Client: The target is small nuclear ribonucleoprotein E from the Fusarium sambucinum species complex. The site lies along an exposed strand and its neighbouring helices and loops.

Target sequence: MTGRGGGGGRRVLVPPINFIFKLLQSHATVSVWLYEQLSIRIEGKIRGFDEFMNLVIDDAVEVKQITKTNDKESRRPLGQILLKGDNVSLIQSAAS

Starting minibinder, 63 residues: GKKIKIIDQYVPLSENQEPEDVFPFQYVKLKDGKRVPAEATKEVVIDKNGKRWVKVRWIIHLN

The two are predicted to dock like this:
């Protein structure tokens, strides 16, 4: 079962690596949501990944979200970074 | 008996994004730090202002 858009999947057996490989090939800018860190997201382009879902992100930007302690979105360039895969909850890409 | 744990997260969609642009990882992190497989589903919901969201639901079967 591969991941499919619209309507949502029930038994998604496709490993997350397939989604990441697609994003890498498309050069899409992605927003990476972090597990247990809702105040910060990482935006950038996926340059590479490994079997542990660690991600190398090019042109990475730290985006601080609006929270009760931060009333403005702010952005801080990070360059190229490594994100540990065990901290990622989901990836959202820009429209293609 | 067997139990199900459900974790929901709402992901906003801009006007040029679609549910296909949201890729949930197929696991969740438990309190002890251990990652366990989880079924992830997506549902488009619309809030009172007409803004679209993807409700991502992780379903964990506990034994």
């Amino acid at each position: 079962m591969t991941g499919r858009g619209g309507g949502g999947g029930r038994r998604v057996l496709v490993p997350p690596i397939n989604f990441i490989f697609k994003l890498l090939q498309s050069h899409a800018t992605v927003s990476v949501w972090l597990y247990e860190q809702l105040s910060i997201r990482i935006e950038g382009k996926i340059r590479g990944f490994d079997e542990f879902m660690n991600l190398v992100i090019d042109d990475a930007v730290e985006v601080k979200q609006i929270t009760k302690t931060n009333d403005k979105e702010s952005r801080r360039p990070l360059g190229q970074i490594l994100l540990k895969g065990d901290n990622v909850s989901l990836i959202q890409s820009a429209a293609s | 008996g067997k139990k199900i744990k459900i974790i929901d997260q709402y992901v906003p969609l801009s006007e040029n994004q679609e549910p296909e642009d949201v890729f949930p990882f197929q696991y969740v992190k438990l309190k002890d730090g251990k990652r366990v497989p989880a079924e992830a589903t997506k549902e488009v919901v619309i809030d009172k202002n007409g803004k679209r969201w993807v409700k991502v639901r992780w379903i964990i079967h506990l034994n």

Consultant: All structures and binding effects here are computed, with nothing measured. Substitutions always refer to the binder, and each design builds on the running best.

Client: Binder E20 grazes target G5, while K29 hydrogen-bonds to target Y35 and N87. How does binding shift with E20D+K29H?

Consultant: It is predicted to shift downward. H29 keeps the backbone bond to target Y35 but trades N87 for D86, and D20 has no lasting contact. That trade may hurt, though neither substitution is isolated.

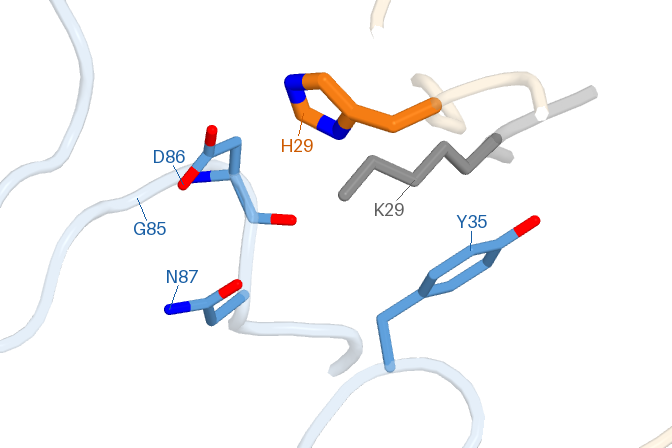
K29H beside target Y35, D86 and N87, with the old side chain gray, the new orange and target residues blue. Only one of the repeated predictions is pictured each time, with dashes for its possible hydrogen bonds; a bond that most other predictions lack is treated as absent in the text.

Client: F25 rests against target I20, M53, V88 and I91. Does F25D bring stronger binding?

Consultant: No, predicted binding weakens sharply, and no reliable pose emerges. Burying a charge in this hydrophobic patch is probably costly.

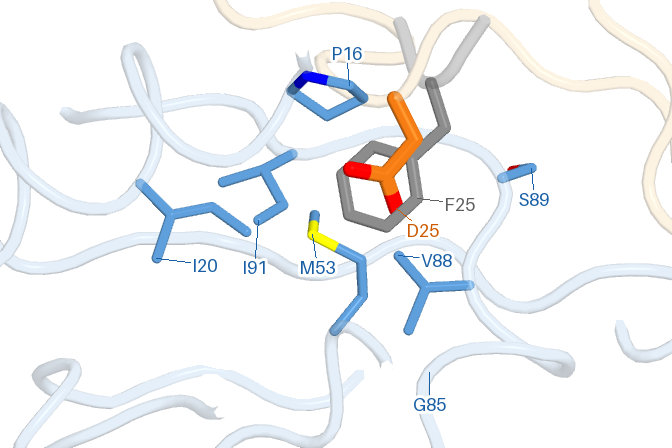
F25D overlaid on the earlier pose, near target I20, M53, V88 and I91.

Client: Categorise V11I+Q17E+P24I. V11 touches target W33 and L90, Q17 hydrogen-bonds to target Q92 and S93, and P24 skims target S89 and L90.

Consultant: Strongly affinity-reducing, as modelled. Without a dependable pose, the responsible substitution is unclear.

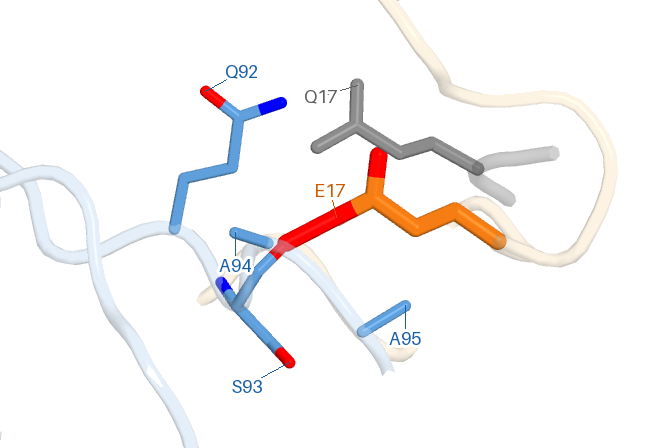
Q17E near target Q92 and S93.

Client: Would D21N+F25M be preferred over the running best? D21 hydrogen-bonds to target S93, and F25 covers the hydrophobic patch.

Consultant: Yes, it is predicted to bind far better, and both carry forward. N21 adds a bond to target A94's backbone. M25 keeps the backbone pairing with target S89 and nestles against M53, V88 and I91, while binder R35 gains a salt bridge to target D86. Flexible methionine may fit more easily, but either substitution could be responsible.

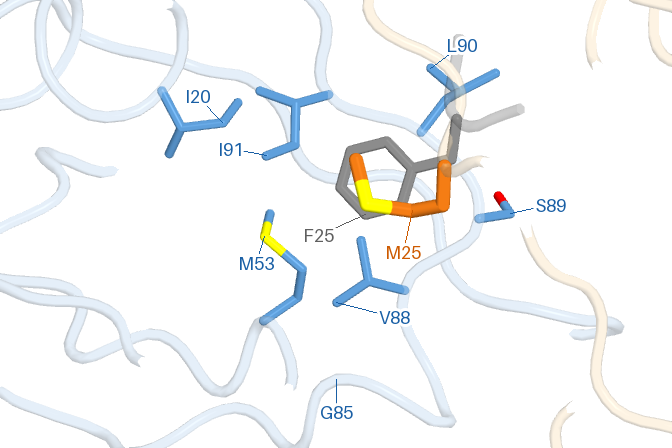
F25M among target M53, V88, S89 and I91.

Client: I'm thinking about V56R, where valine only brushes target L90. Worth it?

Consultant: Probably not; predicted binding falls steeply, with no convincing placement. A long, charged side chain may not fit this strand position.

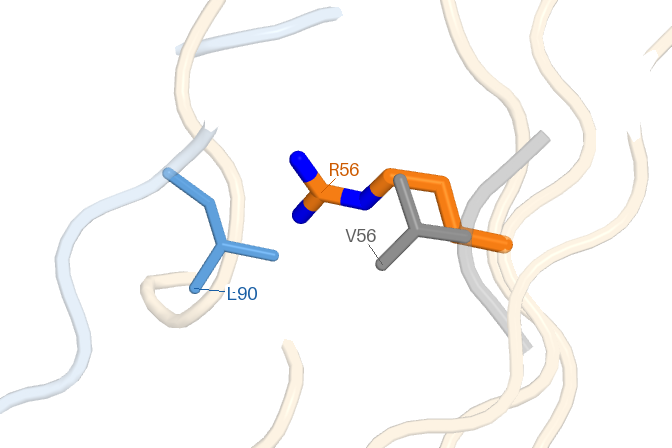
V56R overlaid on the earlier pose, beside target L90.

Client: What's F23I+A40V+W53Y likely to do? F23 contacts target P15, F19, L23 and I91, A40 grazes target V12 through V14, and W53 has no steady partner.

Consultant: Likely enhance binding, by prediction, so all three stay. I23 meets target P16, F19 and I91, keeping its backbone pairing, while V40 and Y53 contribute little contact. Isoleucine's preference for strands may help, though its effect isn't isolated.

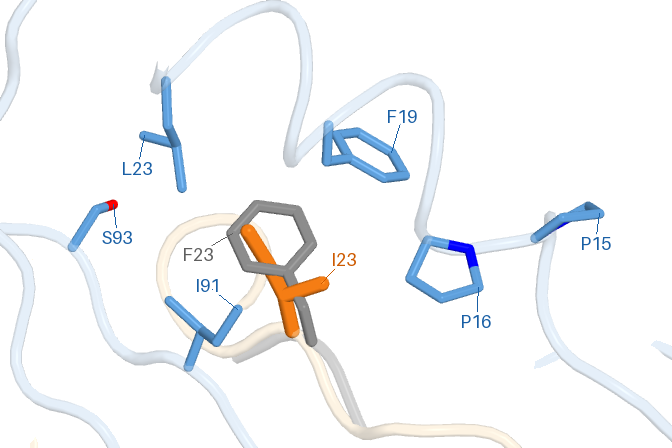
F23I among target P16, F19, L23 and I91.

Client: How does binding shift with E20S+Q26L? E20 now has no stable contact, and Q26 leans on target P16.

Consultant: It doesn't shift appreciably in the prediction, so neither is kept. S20 stays free and L26 still meets target P16, suggesting either side chain can supply that contact.

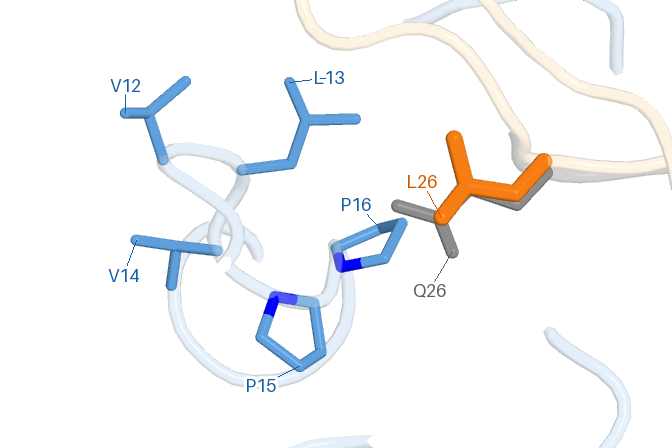
Q26L near target V14, P15 and P16.

Client: R35 forms a salt bridge with target D86 and bonds to target F52's backbone. Does R35V strengthen binding?

Consultant: No, modelled binding weakens. Valine still touches target D86 but can make neither polar interaction, which probably explains the loss.

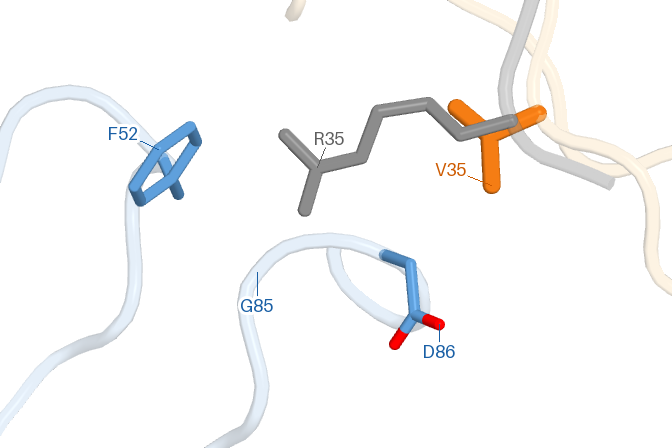
R35V beside target F52, G85 and D86.

Client: Categorise N21F+K42A. N21 hydrogen-bonds to target S93, and K42 has no lasting contact.

Consultant: Strongly affinity-reducing by prediction, with the pose unresolved. Phenylalanine cannot replace asparagine's side-chain bond, a plausible cause, although K42A may contribute.

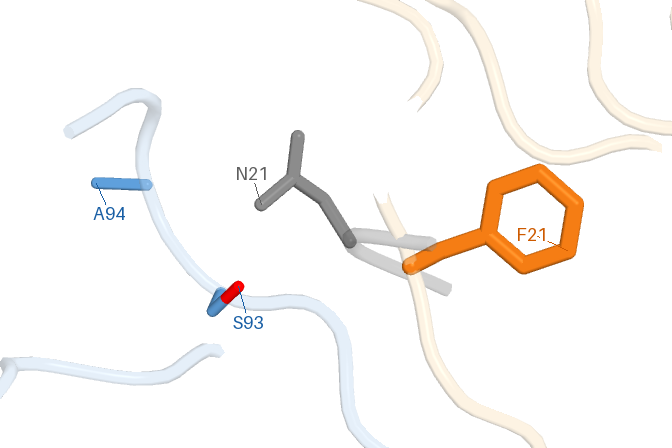
N21F overlaid on the earlier pose, near target S93 and A94.

Client: Would N16Q+A38G be preferred? N16 just reaches target A95, and A38 has no steady partner.

Consultant: No, the running best is predicted to bind far better. Binder Y27 loses target M53, but the substituted positions' contacts are unchanged, leaving so large a drop mostly unexplained.

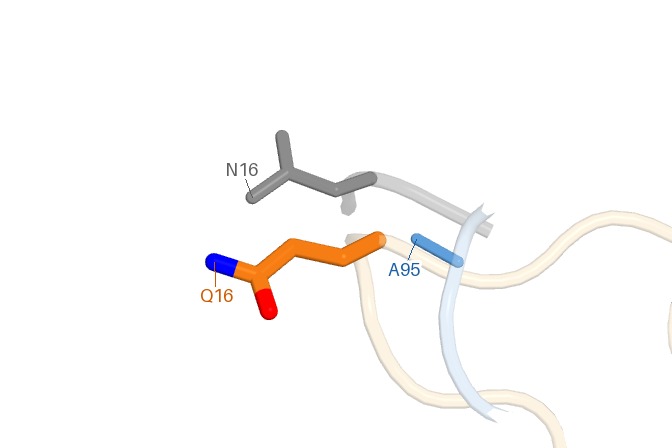
N16Q beside target A95.

Client: Is P24N+Y27V+W58L worth it? P24 skims the site, Y27 lies against target Y35, M53 and G85, and W58 touches target S89.

Consultant: Probably not; a large fall is predicted, without a trustworthy pose. Removing two aromatics and Y27's hydrogen bond to target G85 may strip away too much support.

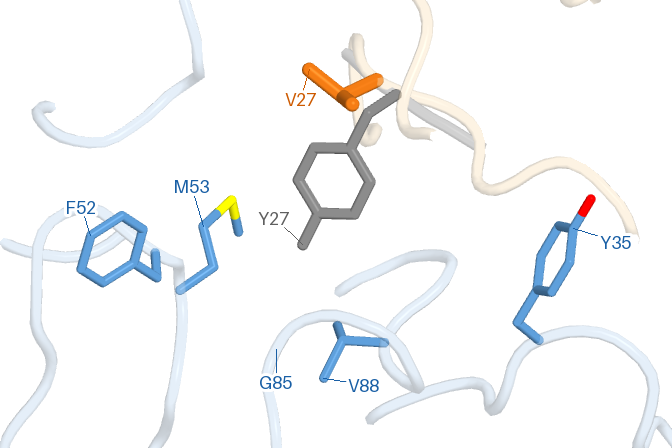
Y27V near target Y35, M53 and G85.

Client: What's Q17Y+R35K likely to do? Q17 bonds to target Q92 and S93, and R35 to target F52 and D86.

Consultant: Likely diminish binding greatly, as computed. Y17 lies along target Q92 through A94 and K35 touches target D86, but their hydrogen bonds and salt bridge are gone. Positive charge alone apparently doesn't reproduce arginine's contacts.

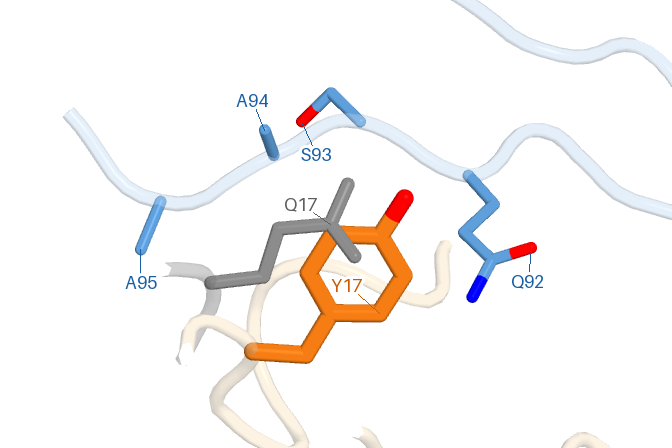
Q17Y beside target Q92, S93 and A94.

Client: How does binding shift with V28Y+P37W+E43V? Only V28 has steady contact, touching target Y35 and bonding to it through the backbone.

Consultant: Far downward, in the prediction. Y28 still touches target Y35 but loses that bond, and target D86's salt bridge moves from binder R35 to K29. W37 and V43 gain no partners. The added bulk may distort the binder's sheet.

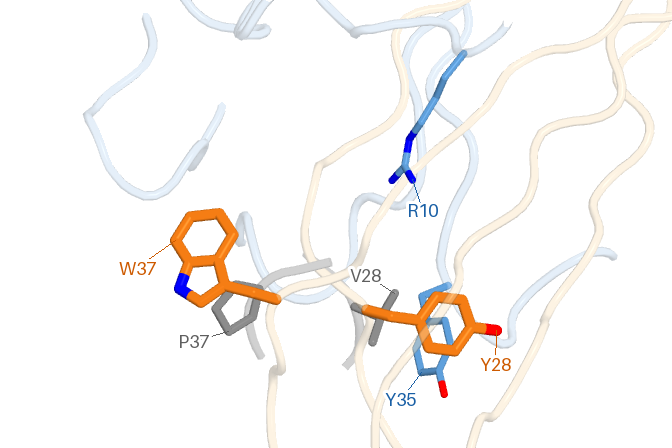
V28Y+P37W with target R10 and Y35.

Client: Does Y27V+K29Y+E39D bring stronger binding? Y27 contacts target Y35, M53 and G85, K29 contacts target Y35, D86 and N87, and E39 is unengaged.

Consultant: No, predicted binding weakens. V27 hardly reaches target Y35, Y29 meets target G85 and D86 without bonding to N87, and D39 stays unengaged. New contacts from binder Q9 apparently don't compensate.

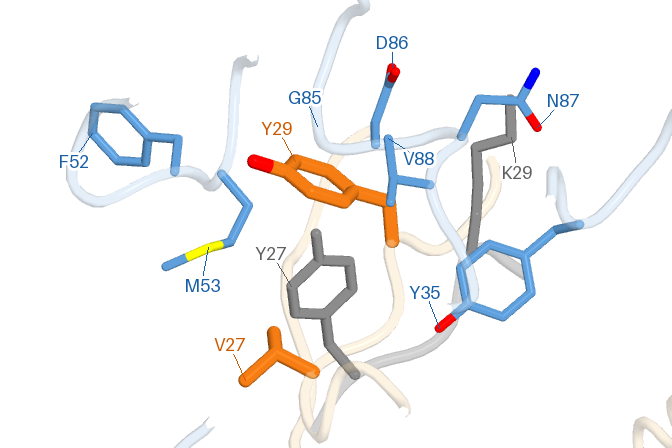
Y27V+K29Y near target Y35, M53, G85, D86 and N87.

Client: Categorise S14A, at a loop position with no stable target contact.

Consultant: Affinity-enhancing, as modelled, and it is kept. The alanine makes no steady contact either, but binder E39 gains a salt bridge to target R11, and binder V40 pairs with target V12's backbone. The effect seems indirect, and local contacts don't explain it.

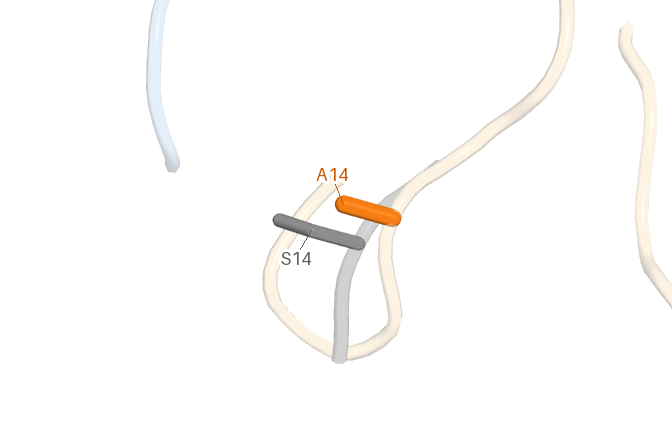
S14A, with no target residue close enough to draw.

Client: Would Q26M+K42F+E43L be preferred? Q26 bonds to target V14's backbone and touches P16, K42 pairs with target R10, and E43 touches target G8 and G9.

Consultant: No, the running best is expected to bind better. M26 loses the bond to target V14, L43 loses target G8, and F42 keeps its pairing. Extra hydrophobic contact may not repay those losses.

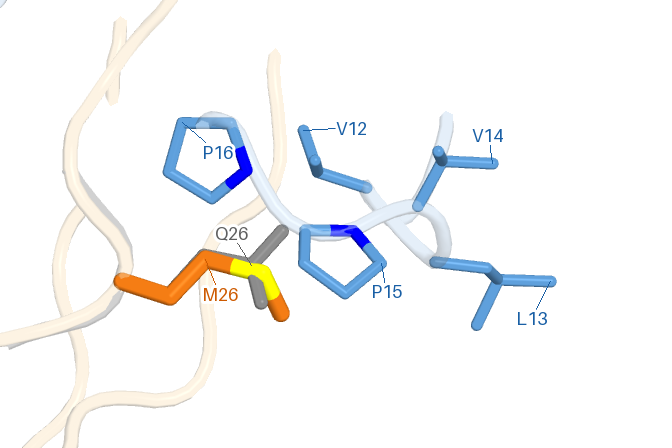
Q26M near target V12, V14 and P16.

Client: N21 hydrogen-bonds to target S93 and A94. Is N21E worth it?

Consultant: Probably not; predicted binding drops sharply. E21 keeps target S93 but loses A94. Like the original aspartate, glutamate lacks a side-chain hydrogen-bond donor, which may be why asparagine suits this spot.

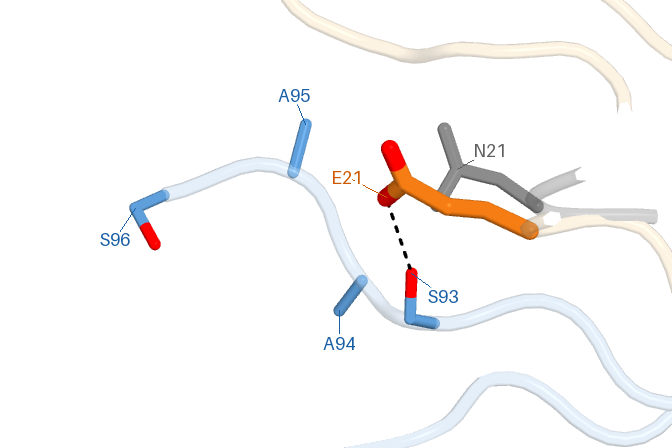
N21E beside target S93, A94 and A95.

Client: Which design is best overall?

Consultant: The one carrying S14A+D21N+F23I+F25M+A40V+W53Y, predicted to bind far better than the start, with a confidently modelled interface.

Final sequence: GKKIKIIDQYVPLAENQEPENVIPMQYVKLKDGKRVPAEVTKEVVIDKNGKRYVKVRWIIHLN

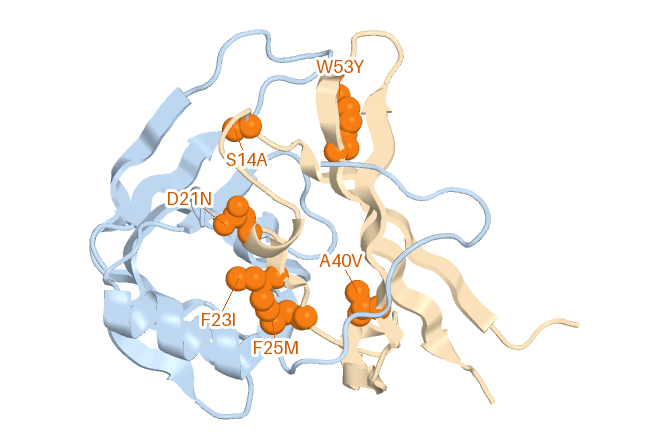
The final complex, with the target pale blue, the binder pale orange and substituted side chains as orange spheres.

Client: What does this target want from a binder?

Consultant: The predictions favor backbone pairing from binder positions 21, 23 and 25 to target S93, I91 and S89. They favor a short neutral amide at 21, with hydrophobic isoleucine at 23 and methionine at 25 covering target F19, M53 and I91.

Around that core, they favor keeping binder Q17 for target Q92 and S93, Y27 for target M53 and G85, K29 for target N87, and R35 for target D86. Binder Q9, V11 and P12 cover target W33, while binder residues 39 to 43 run along target G8 through V12.

They disfavor acids at binder positions 21 and 25, arginine at 56, and trading hydrogen-bonding side chains for merely hydrophobic ones. Positions with little target contact also deserve care, since substitutions there can move predicted binding either way.